# Recognition of a loop-rich site on a MarR family regulator

A protein surface made largely of loops poses a mixed chemical problem. Its exposed backbone groups need hydrogen-bond partners when water is displaced, while the aromatic and charged side chains between them call for quite different neighbours. The target here, a bacterial MarR family transcriptional regulator, presented such a surface to a helical minibinder of 77 residues. All structures described, and all gains, losses and neutral effects, are computed estimates rather than measurements.

Target sequence: MTDIKLQRVYTNPSGSYDDGWRIYVDRLWPRGESKAKFHYDYWAKDIAPSAELREWFHADPQNRWPDFARKYMSELQTNPAIEDLTTQIRRHQHVTLLYSSHDTEHNNATVLAEYLHKKIE

Starting binder: QEAEADEQVERIYEQARRRGVSEDIIYDALRRVQARRWRRAHGLPPYEPPAPQVEGEDAAHMAELMAQFERLFQQQQ

The predicted pose of the binder on its target:
């Protein structure tokens, strides 16, 4: 079973070989991140929350997290990009999901990891 | 220097965008070159990602951009 961990892109942008396969899971390039230095192996851009959902969430994140998590989980269930992502993940023993949010607990990568854990099982 | 390399990458990006090349192609070209160089720098086997799912004109753009990024990063050694 693939080991999946989460890391903010800004913690160690160049990455470590211990991260395994590094997957960036946001839709937009991380603000301020060096194009020459940021290391990722796969940009799963199409797995990110819809722009509509993301904008809605960021208008009031304190009150919208449970609804965001539920809505994003629902988007994942019908997202055709899931199959390609899970195929890529299964090829690796270790995967790191990279995200840009400052909130390490309430972000799209935590929801995605929960979904992937159930899906890949 | 990181700042100088970023400026040059941005110029390549903007040039390609003005020619109508999609962001997805530009970032994928950048990633493929960076991943190969990163693995080489860390003594790891070459990473051979799946061939890009691009055809025709887009495939030519991908190859051209990869060559441009490779030349840029070689100058940064």
């Amino acid at each position: 079973m693939t080991d999946i961990k989460l890391q903010r892109v800004y913690t160690n942008p160049s990455g470590s070989y211990d991260d395994g396969w590094r997957i960036y899971v946001d839709r937009l390039w991380p603000r301020g991140e060096s194009k020459a230095k940021f290391h990722y192996d796969y940009w799963a851009k199409d797995i990110a929350p819809s722009a509509e959902l993301r904008e809605w969430f960021h208008a009031d994140p304190q009150n919208r997290w449970p609804d965001f998590a539920r809505k994003y989980m629902s988007e994942l269930q019908t997202n055709p990009a899931i199959e390609d992502l899970t195929t890529q993940i299964r090829r690796h023993q270790h995967v790191t999901l990279l995200y840009s949010s400052h909130d390490t607990e309430h972000n799209n990568a935590t929801v995605l990891a929960e979904y992937l854990h159930k899906k890949i099982e | 220097q990181e700042a100088e390399a970023d400026e040059q990458v941005e110029r390549i990006y903007e040039q390609a965008r003005r020619r109508g090349v999609s962001e997805d192609i530009i970032y994928d070209a950048l990633r493929r070159v960076q991943a190969r160089r990163w693995r080489r720098a860390h003594g790891l086997p070459p990473y051979e990602p799946p061939a890009p799912q691009v055809e025709g004109e887009d495939a030519a753009h991908m190859a051209e951009l990869m060559a441009q990024f490779e030349r840029l990063f070689q100058q940064q050694q």

In the starting model, the binder's first helix lay along target residues Ser34 to Lys37. Its second helix shared target Lys35 and extended across to the target's Ser14–Tyr17 segment. Each design was made from the running best, initially the starting binder, and compared with it.

## 1. Val9Asp/Ala35Asn

Binder Val9, in helix 1, rested against target Lys35, while Ala35, in helix 2, grazed target His39 and Asp41. In comparison to the running best, the binder carrying Val9Asp/Ala35Asn showed a predicted loss of affinity. No reliable complex emerged. Lost nonpolar contact at position 9 or crowding at position 35 could have been responsible.

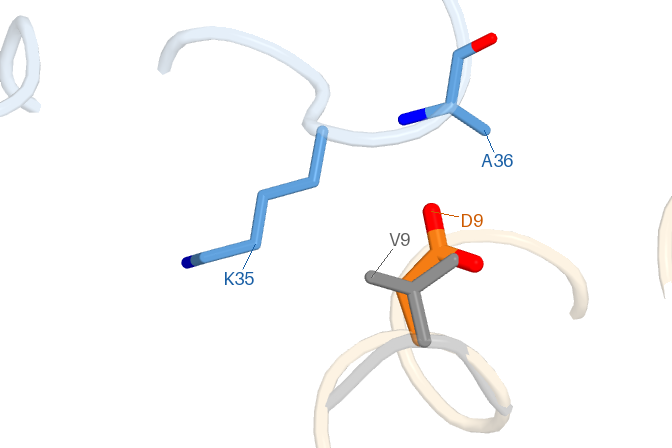
Val9Asp overlaid on the earlier pose near target Lys35 and Ala36, with the old side chain gray, the new one orange and target residues blue. Only one of the repeated predictions is pictured each time, with dashes for its possible hydrogen bonds; the text counts only contacts that most of the models share.

## 2. Leu30Glu/Gln34Trp

In helix 2, Leu30 touched target Lys35, and Gln34 hydrogen-bonded to the backbone of target Lys35 and Ala36. Given Leu30Glu/Gln34Trp, predicted binding dropped. The binder could not be placed with confidence. An indole may have been too bulky for the amide's place, or glutamate too polar for the leucine's.

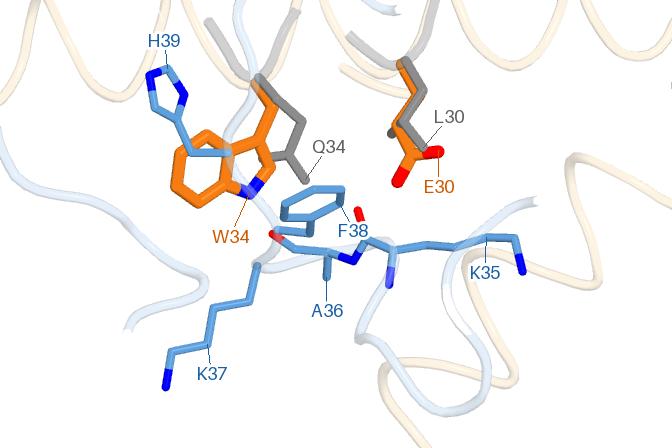
Leu30Glu/Gln34Trp overlaid on the earlier pose, with target Lys35 through His39.

## 3. Asp24Glu/Gln34Arg

Asp24, in helix 2, formed a salt bridge with target Lys45, while Gln34 held the target's loop backbone. The computed verdict on Asp24Glu/Gln34Arg was an impaired binder. Its position on the target was uncertain. Both replacements lengthened a side chain, which may have upset the spacing of these polar contacts.

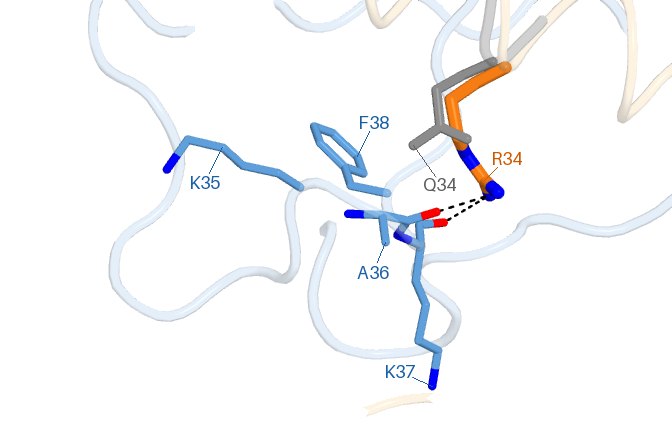
Gln34Arg beside target Lys35, Ala36, Lys37 and Phe38.

## 4. Asp6Asn

Asp6, in helix 1, hydrogen-bonded to target Ser34 and the backbone of target Ala36. The Asp6Asn variant's modelled grip was about as tight as before, and it was not carried forward. Asparagine kept both bonds and added one to the target's Lys35 backbone. Elsewhere, binder Trp38 reached target Gly15 and binder Tyr47 bonded to target Gln88, but binder Phe73 left target Ala36. Shape and hydrogen bonding apparently mattered more here than charge.

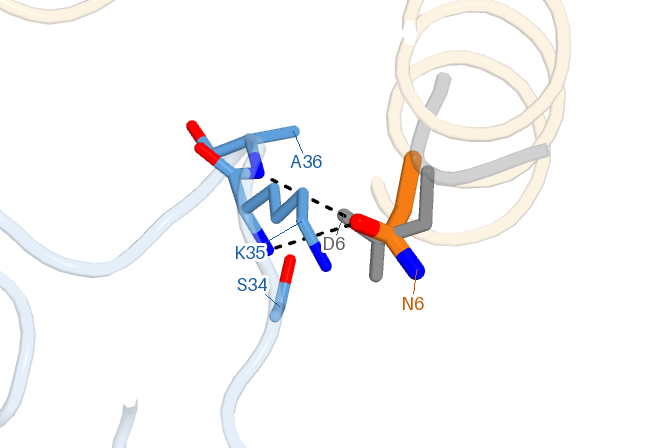
Asp6Asn beside target Ser34, Lys35 and Ala36.

## 5. Gln34Arg

Binder Gln34, partner to the backbone of target Lys35 and Ala36, was now replaced alone. What Gln34Arg produced was weaker predicted binding, with no dependable pose. A long, charged side chain probably fitted poorly so close to the loop. This replacement could account for the loss in design 3, leaving the effect of Asp24Glu unknown.

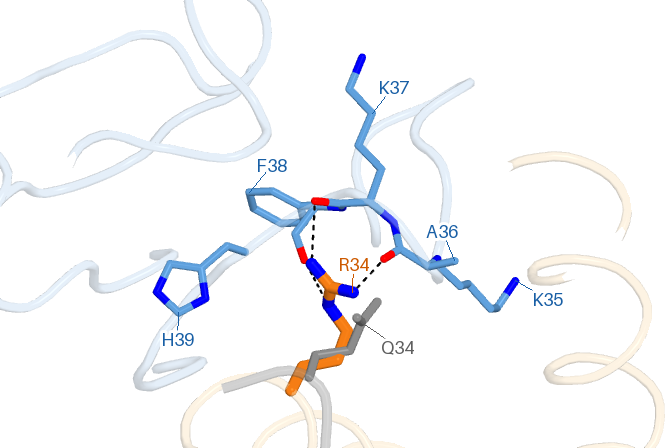
Gln34Arg with target Lys35 through His39.

## 6. Asp6Leu/Val9Tyr

Binder Asp6 bonded to target Ser34 and Ala36, and Val9, a helical turn away, touched target Lys35. Relative to the running best, the binder carrying Asp6Leu/Val9Tyr lost predicted affinity. Its contacts could not be assigned. Leucine's side chain cannot form hydrogen bonds and tyrosine needs more room than valine, so either may have contributed.

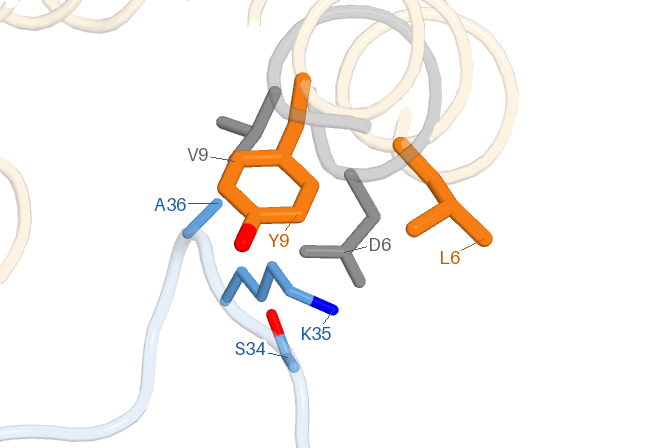
Asp6Leu/Val9Tyr overlaid on the earlier pose, with target Ser34, Lys35 and Ala36.

## 7. Gln34Asn/Trp38Phe

Binder Gln34 engaged the backbone of target Lys35 and Ala36. Trp38, a turn along helix 2, bonded to the target's Ser14 backbone and lay against its Ser16, Tyr17 and His39. With Gln34Asn/Trp38Phe, predicted binding rose, and this design became the running best.

Asn34 kept the bond to target Lys35, while binder Arg37 took up the backbone of target Ala36. The new phenyl ring covered target Gly15, Ser16 and His39. Smaller side chains may have let the helix settle more comfortably, although their contributions were not separated.

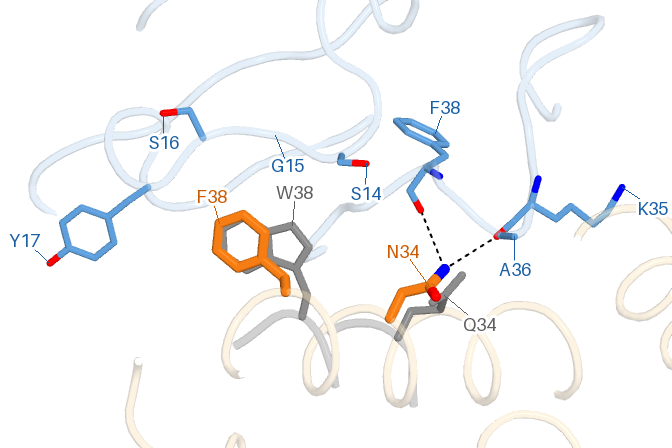
Gln34Asn/Trp38Phe with target Ser14 through Tyr17, Lys35, Ala36 and Phe38.

## 8. His42Asn/Val54Leu

His42, in helix 2, only brushed target Tyr17, and Val54, in a binder loop, had no persistent target contact. His42Asn/Val54Leu was predicted to be an equivalent binder and was set aside. The new residues were just as peripheral, which probably explained the indifference.

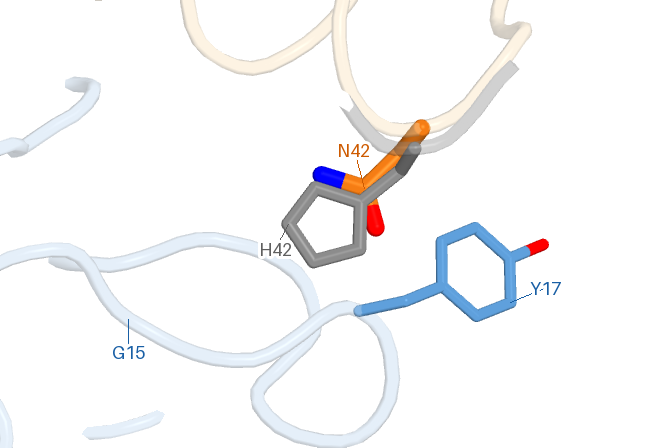
His42Asn near target Gly15 and Tyr17.

## 9. Phe38Asn

Binder Phe38 lay across target Gly15, Ser16 and His39. The Phe38Asn variant's predicted grip was looser than before. Asparagine retained only the His39 contact among these, though it bonded to the target's Ser14 backbone, and binder His42 to the target's Gly15 backbone. The new hydrogen bonds, which must compete with water, apparently did not repay the loss of the ring's broad surface.

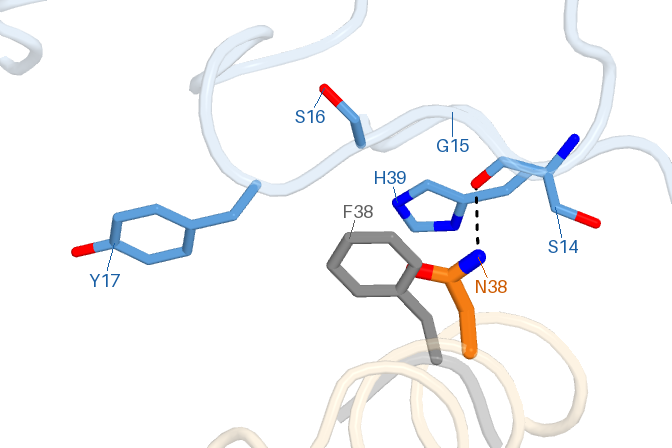
Phe38Asn with target Ser14 through Tyr17 and His39.

## 10. Asp6Trp/Tyr27Arg

Binder Asp6 bonded along target Ser34 to Ala36, while Tyr27, in helix 2, nestled against target Trp29, Lys35 and Trp43. Asp6Trp/Tyr27Arg produced far weaker predicted binding, and no trustworthy pose. Two penalties were plausible: a bulky indole displaced a compact polar group, and a positive charge replaced an aromatic ring beside the target lysine.

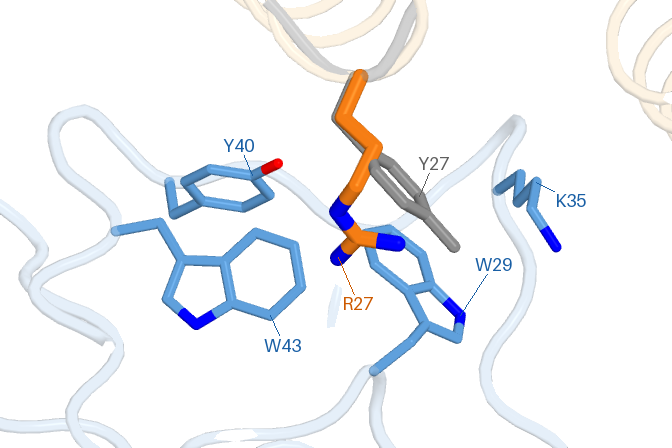
Tyr27Arg overlaid on the earlier pose, with target Trp29, Lys35, Tyr40 and Trp43.

## 11. Tyr13Met/Val54Leu

Tyr13, in helix 1, leaned on target Lys35, whereas binder Val54 had no steady partner on the target. Compared with the running best, the binder carrying Tyr13Met/Val54Leu showed a gain in predicted affinity, and both replacements were carried forward.

Met13 still touched the lysine and Leu54 remained uninvolved, so the contacts did not explain the gain. A better fit by flexible methionine was plausible, since Val54Leu had also appeared in the neutral design 8, but neither was tested alone.

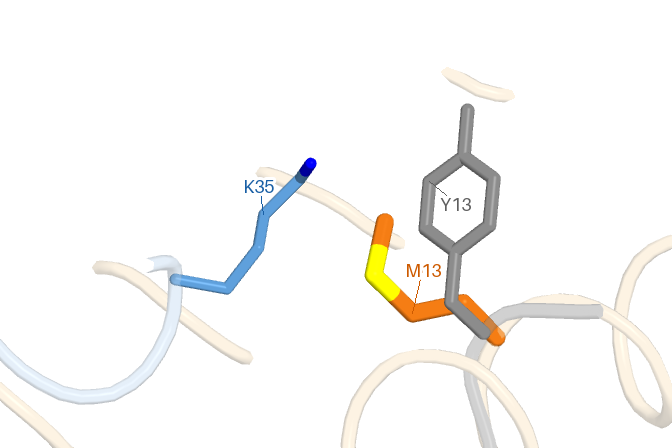
Tyr13Met beside target Lys35.

## 12. Arg37Phe/Phe38Ile

In helix 2, Arg37 bonded to the backbone of target Ala36, and binder Phe38 covered target Ser14 to Ser16 and His39. Given Arg37Phe/Phe38Ile, computed binding dropped steeply. Phe37 found no lasting contact, and Ile38 reached only target Ser14 and His39, although binder His42 now also touched that serine. The lost bond, the reduced coverage or both probably caused the decline.

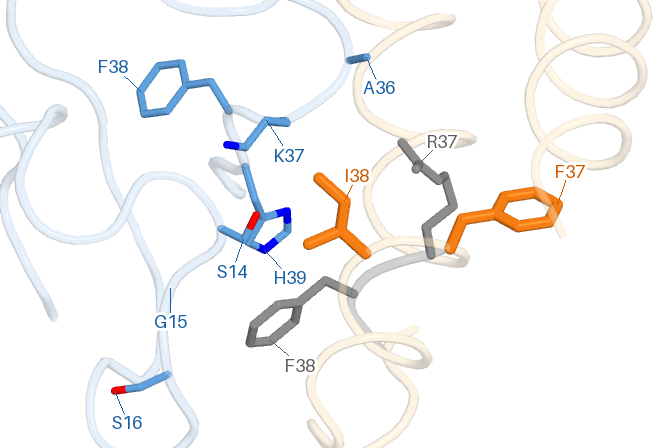
Arg37Phe/Phe38Ile with target Ser14 through Ser16 and Ala36 through His39.

## 13. Asp6Thr/Met13Gln

Binder Asp6 held target Ser34 and the adjoining backbone, and Met13 flanked target Lys35. The predicted verdict on Asp6Thr/Met13Gln was a severely impaired binder. No convincing arrangement was obtained. Threonine may have lacked the reach shared by aspartate and asparagine, and glutamine may have been too polar for the lysine's hydrocarbon stem.

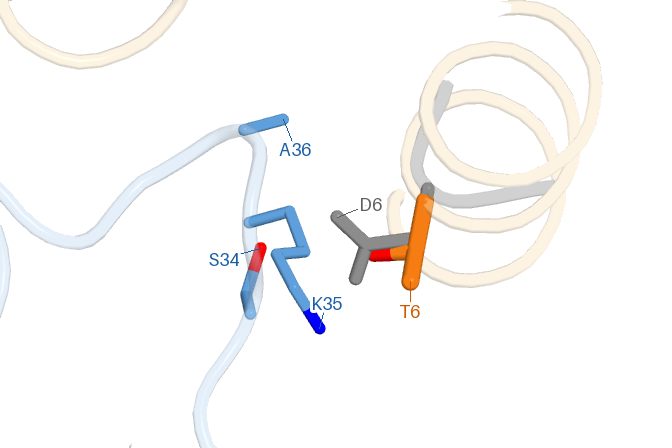
Asp6Thr overlaid on the earlier pose, with target Ser34, Lys35 and Ala36.

## 14. Phe38Trp/Glu48Thr

Binder Phe38 spanned target Ser14 to Ser16 and His39, while Glu48, in the binder's loop, made no regular target contact. The Phe38Trp/Glu48Thr variant's expected grip was no tighter or looser than before, and the running best stood.

Tryptophan bonded to the target's Ser14 backbone and met its Tyr17 and His39, while Thr48 stayed unengaged. The two rings seemed comparably suitable, hinting that Gln34Asn had mattered in design 7.

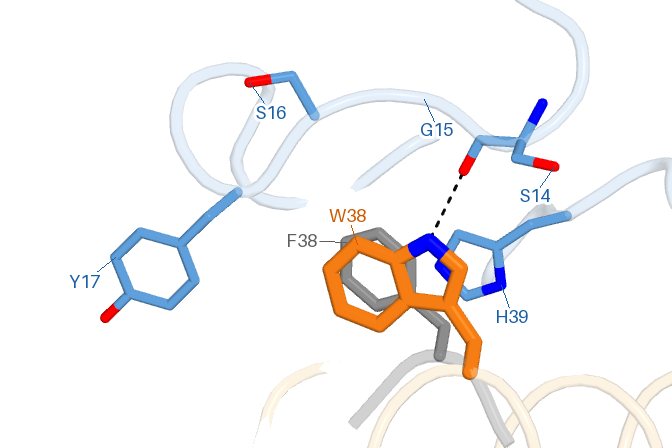
Phe38Trp with target Ser14 through Tyr17 and His39.

## 15. Phe38Tyr

Phe38Tyr added a hydroxyl to the binder ring lying over target Ser14 to Ser16 and His39. What it produced was weaker modelled binding. Tyrosine kept the His39 contact and bonded to the backbone of target Tyr17, but left the other three residues. Satisfying the hydroxyl may have drawn the ring off the loop.

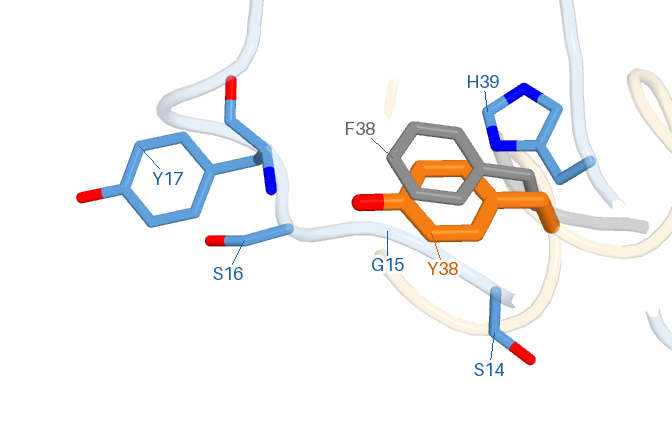
Phe38Tyr with target Ser14 through Tyr17 and His39.

## 16. Arg31Met

Arg31, in helix 2, touched target Tyr40 and bonded to the backbone of target Asp41. Against the running best, the binder carrying Arg31Met showed a large gain in predicted affinity and took its place.

Methionine gave up the hydrogen bond but lay along target Tyr40, Asp41 and Tyr42. The binder's loop joined in: Tyr47 now touched target Asp41 and bonded to its backbone, and Pro50 met target Tyr42. A flexible nonpolar chain was probably cheaper to bury among these aromatic residues than a charged one, particularly with Tyr47 taking over the backbone bond.

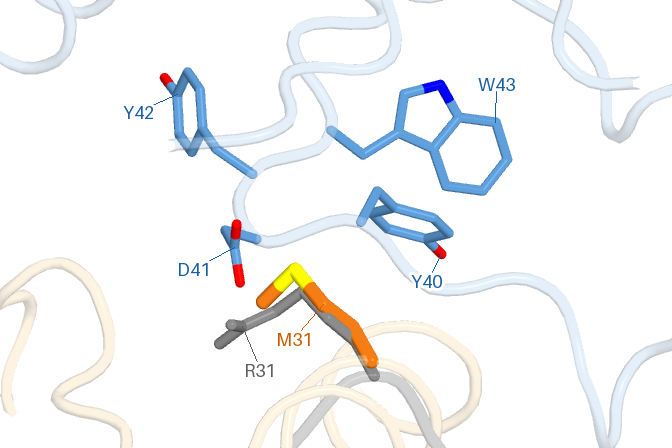
Arg31Met with target Tyr40, Asp41, Tyr42 and Trp43.

## 17. Ala5Leu/Phe38Thr

Ala5, in helix 1, scarcely reached target Ala36, and binder Phe38 still covered target Ser14 to Ser16 and His39. With Ala5Leu/Phe38Thr, predicted binding fell sharply. Leu5 made firmer contact with the alanine, but Thr38 kept only the histidine. Binder Met31 lost target Tyr42, and binder Asn34 and Tyr47 lost bonds to the backbone of target Phe38 and Asp41, respectively. Removal of the ring was a likely contributor, as in design 9, though leucine may also have shifted the binder.

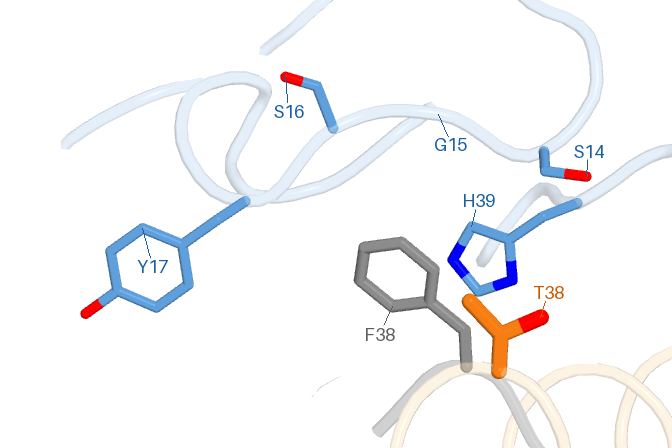
Phe38Thr with target Ser14 through Tyr17 and His39.

## 18. Asn34Ser/Tyr47Leu

Binder Asn34 bridged the backbones of target Lys35 and Phe38, while binder Tyr47 rested on target Trp21 and Asp41 and bonded to the latter's backbone. The computed verdict on Asn34Ser/Tyr47Leu was a greatly impaired binder.

Ser34 held only target Phe38, and Leu47 only target Trp21. Binder Leu30 and Met31 found new contacts, but binder Met31, Phe38 and Pro50 parted from target Asp41, Ser14 and Tyr42, respectively. Each replacement removed a backbone bond, and either could have unsettled the interface.

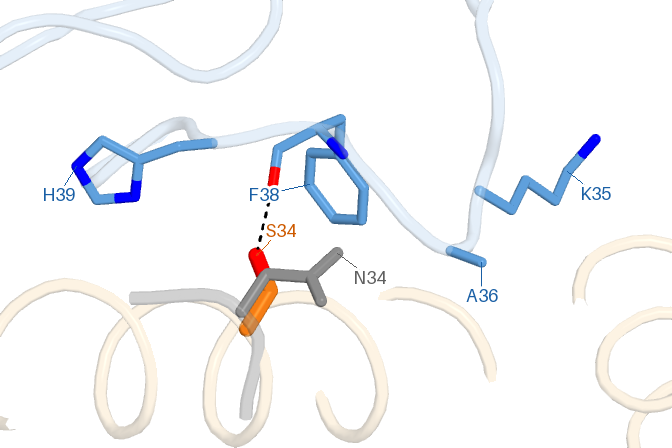
Asn34Ser with target Lys35, Ala36, Phe38 and His39.

## The resulting binder

Design 16 was the best overall, with far stronger predicted binding than the start and a confidently modelled interface. It carried Tyr13Met/Arg31Met/Gln34Asn/Trp38Phe/Val54Leu.

Final sequence: QEAEADEQVERIMEQARRRGVSEDIIYDALMRVNARRFRRAHGLPPYEPPAPQLEGEDAAHMAELMAQFERLFQQQQ

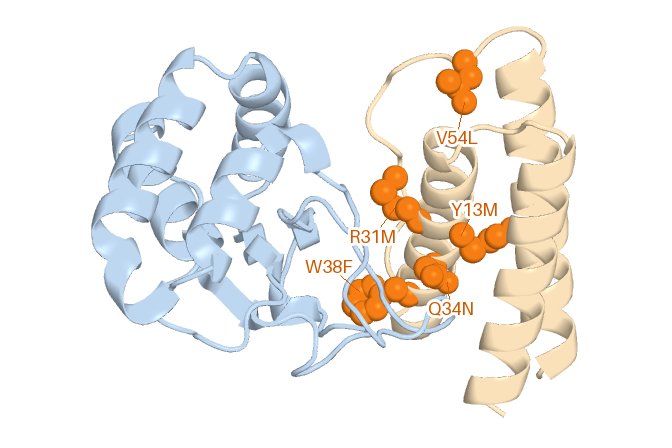
The whole final complex, with the target pale blue, the binder pale orange and side chains that differ from the start as orange spheres.

## What the target asks of a binder

The predictions favored a largely nonpolar collar around target Lys35, formed by binder Val9, Met13, Tyr27 and Leu30, with Glu10 pairing with the lysine's charge. Charged or amide residues in this collar accompanied losses, though always alongside another replacement. Salt bridges from binder Glu2 and Asp24 to target Lys37 and Lys45 were also present, but their worth was not isolated.

Against the target's exposed backbone, the models preferred compact polar groups: aspartate or asparagine at binder position 6, and asparagine at 34, supported by Arg37. Arginine at 34 was unfavorable even alone.

The clearest predicted gain came from methionine in place of arginine at binder position 31, lying along target Tyr40 to Tyr42 with help from binder Tyr47 and Pro50. Binder position 38 favored phenylalanine, or apparently tryptophan, whereas designs with tyrosine or smaller side chains there fared worse. Overall, the predictions favored keeping short hydrogen-bonding side chains on the target's Ser34–Phe38 loop, and avoiding trades of broad nonpolar contact for an extra hydrogen bond elsewhere.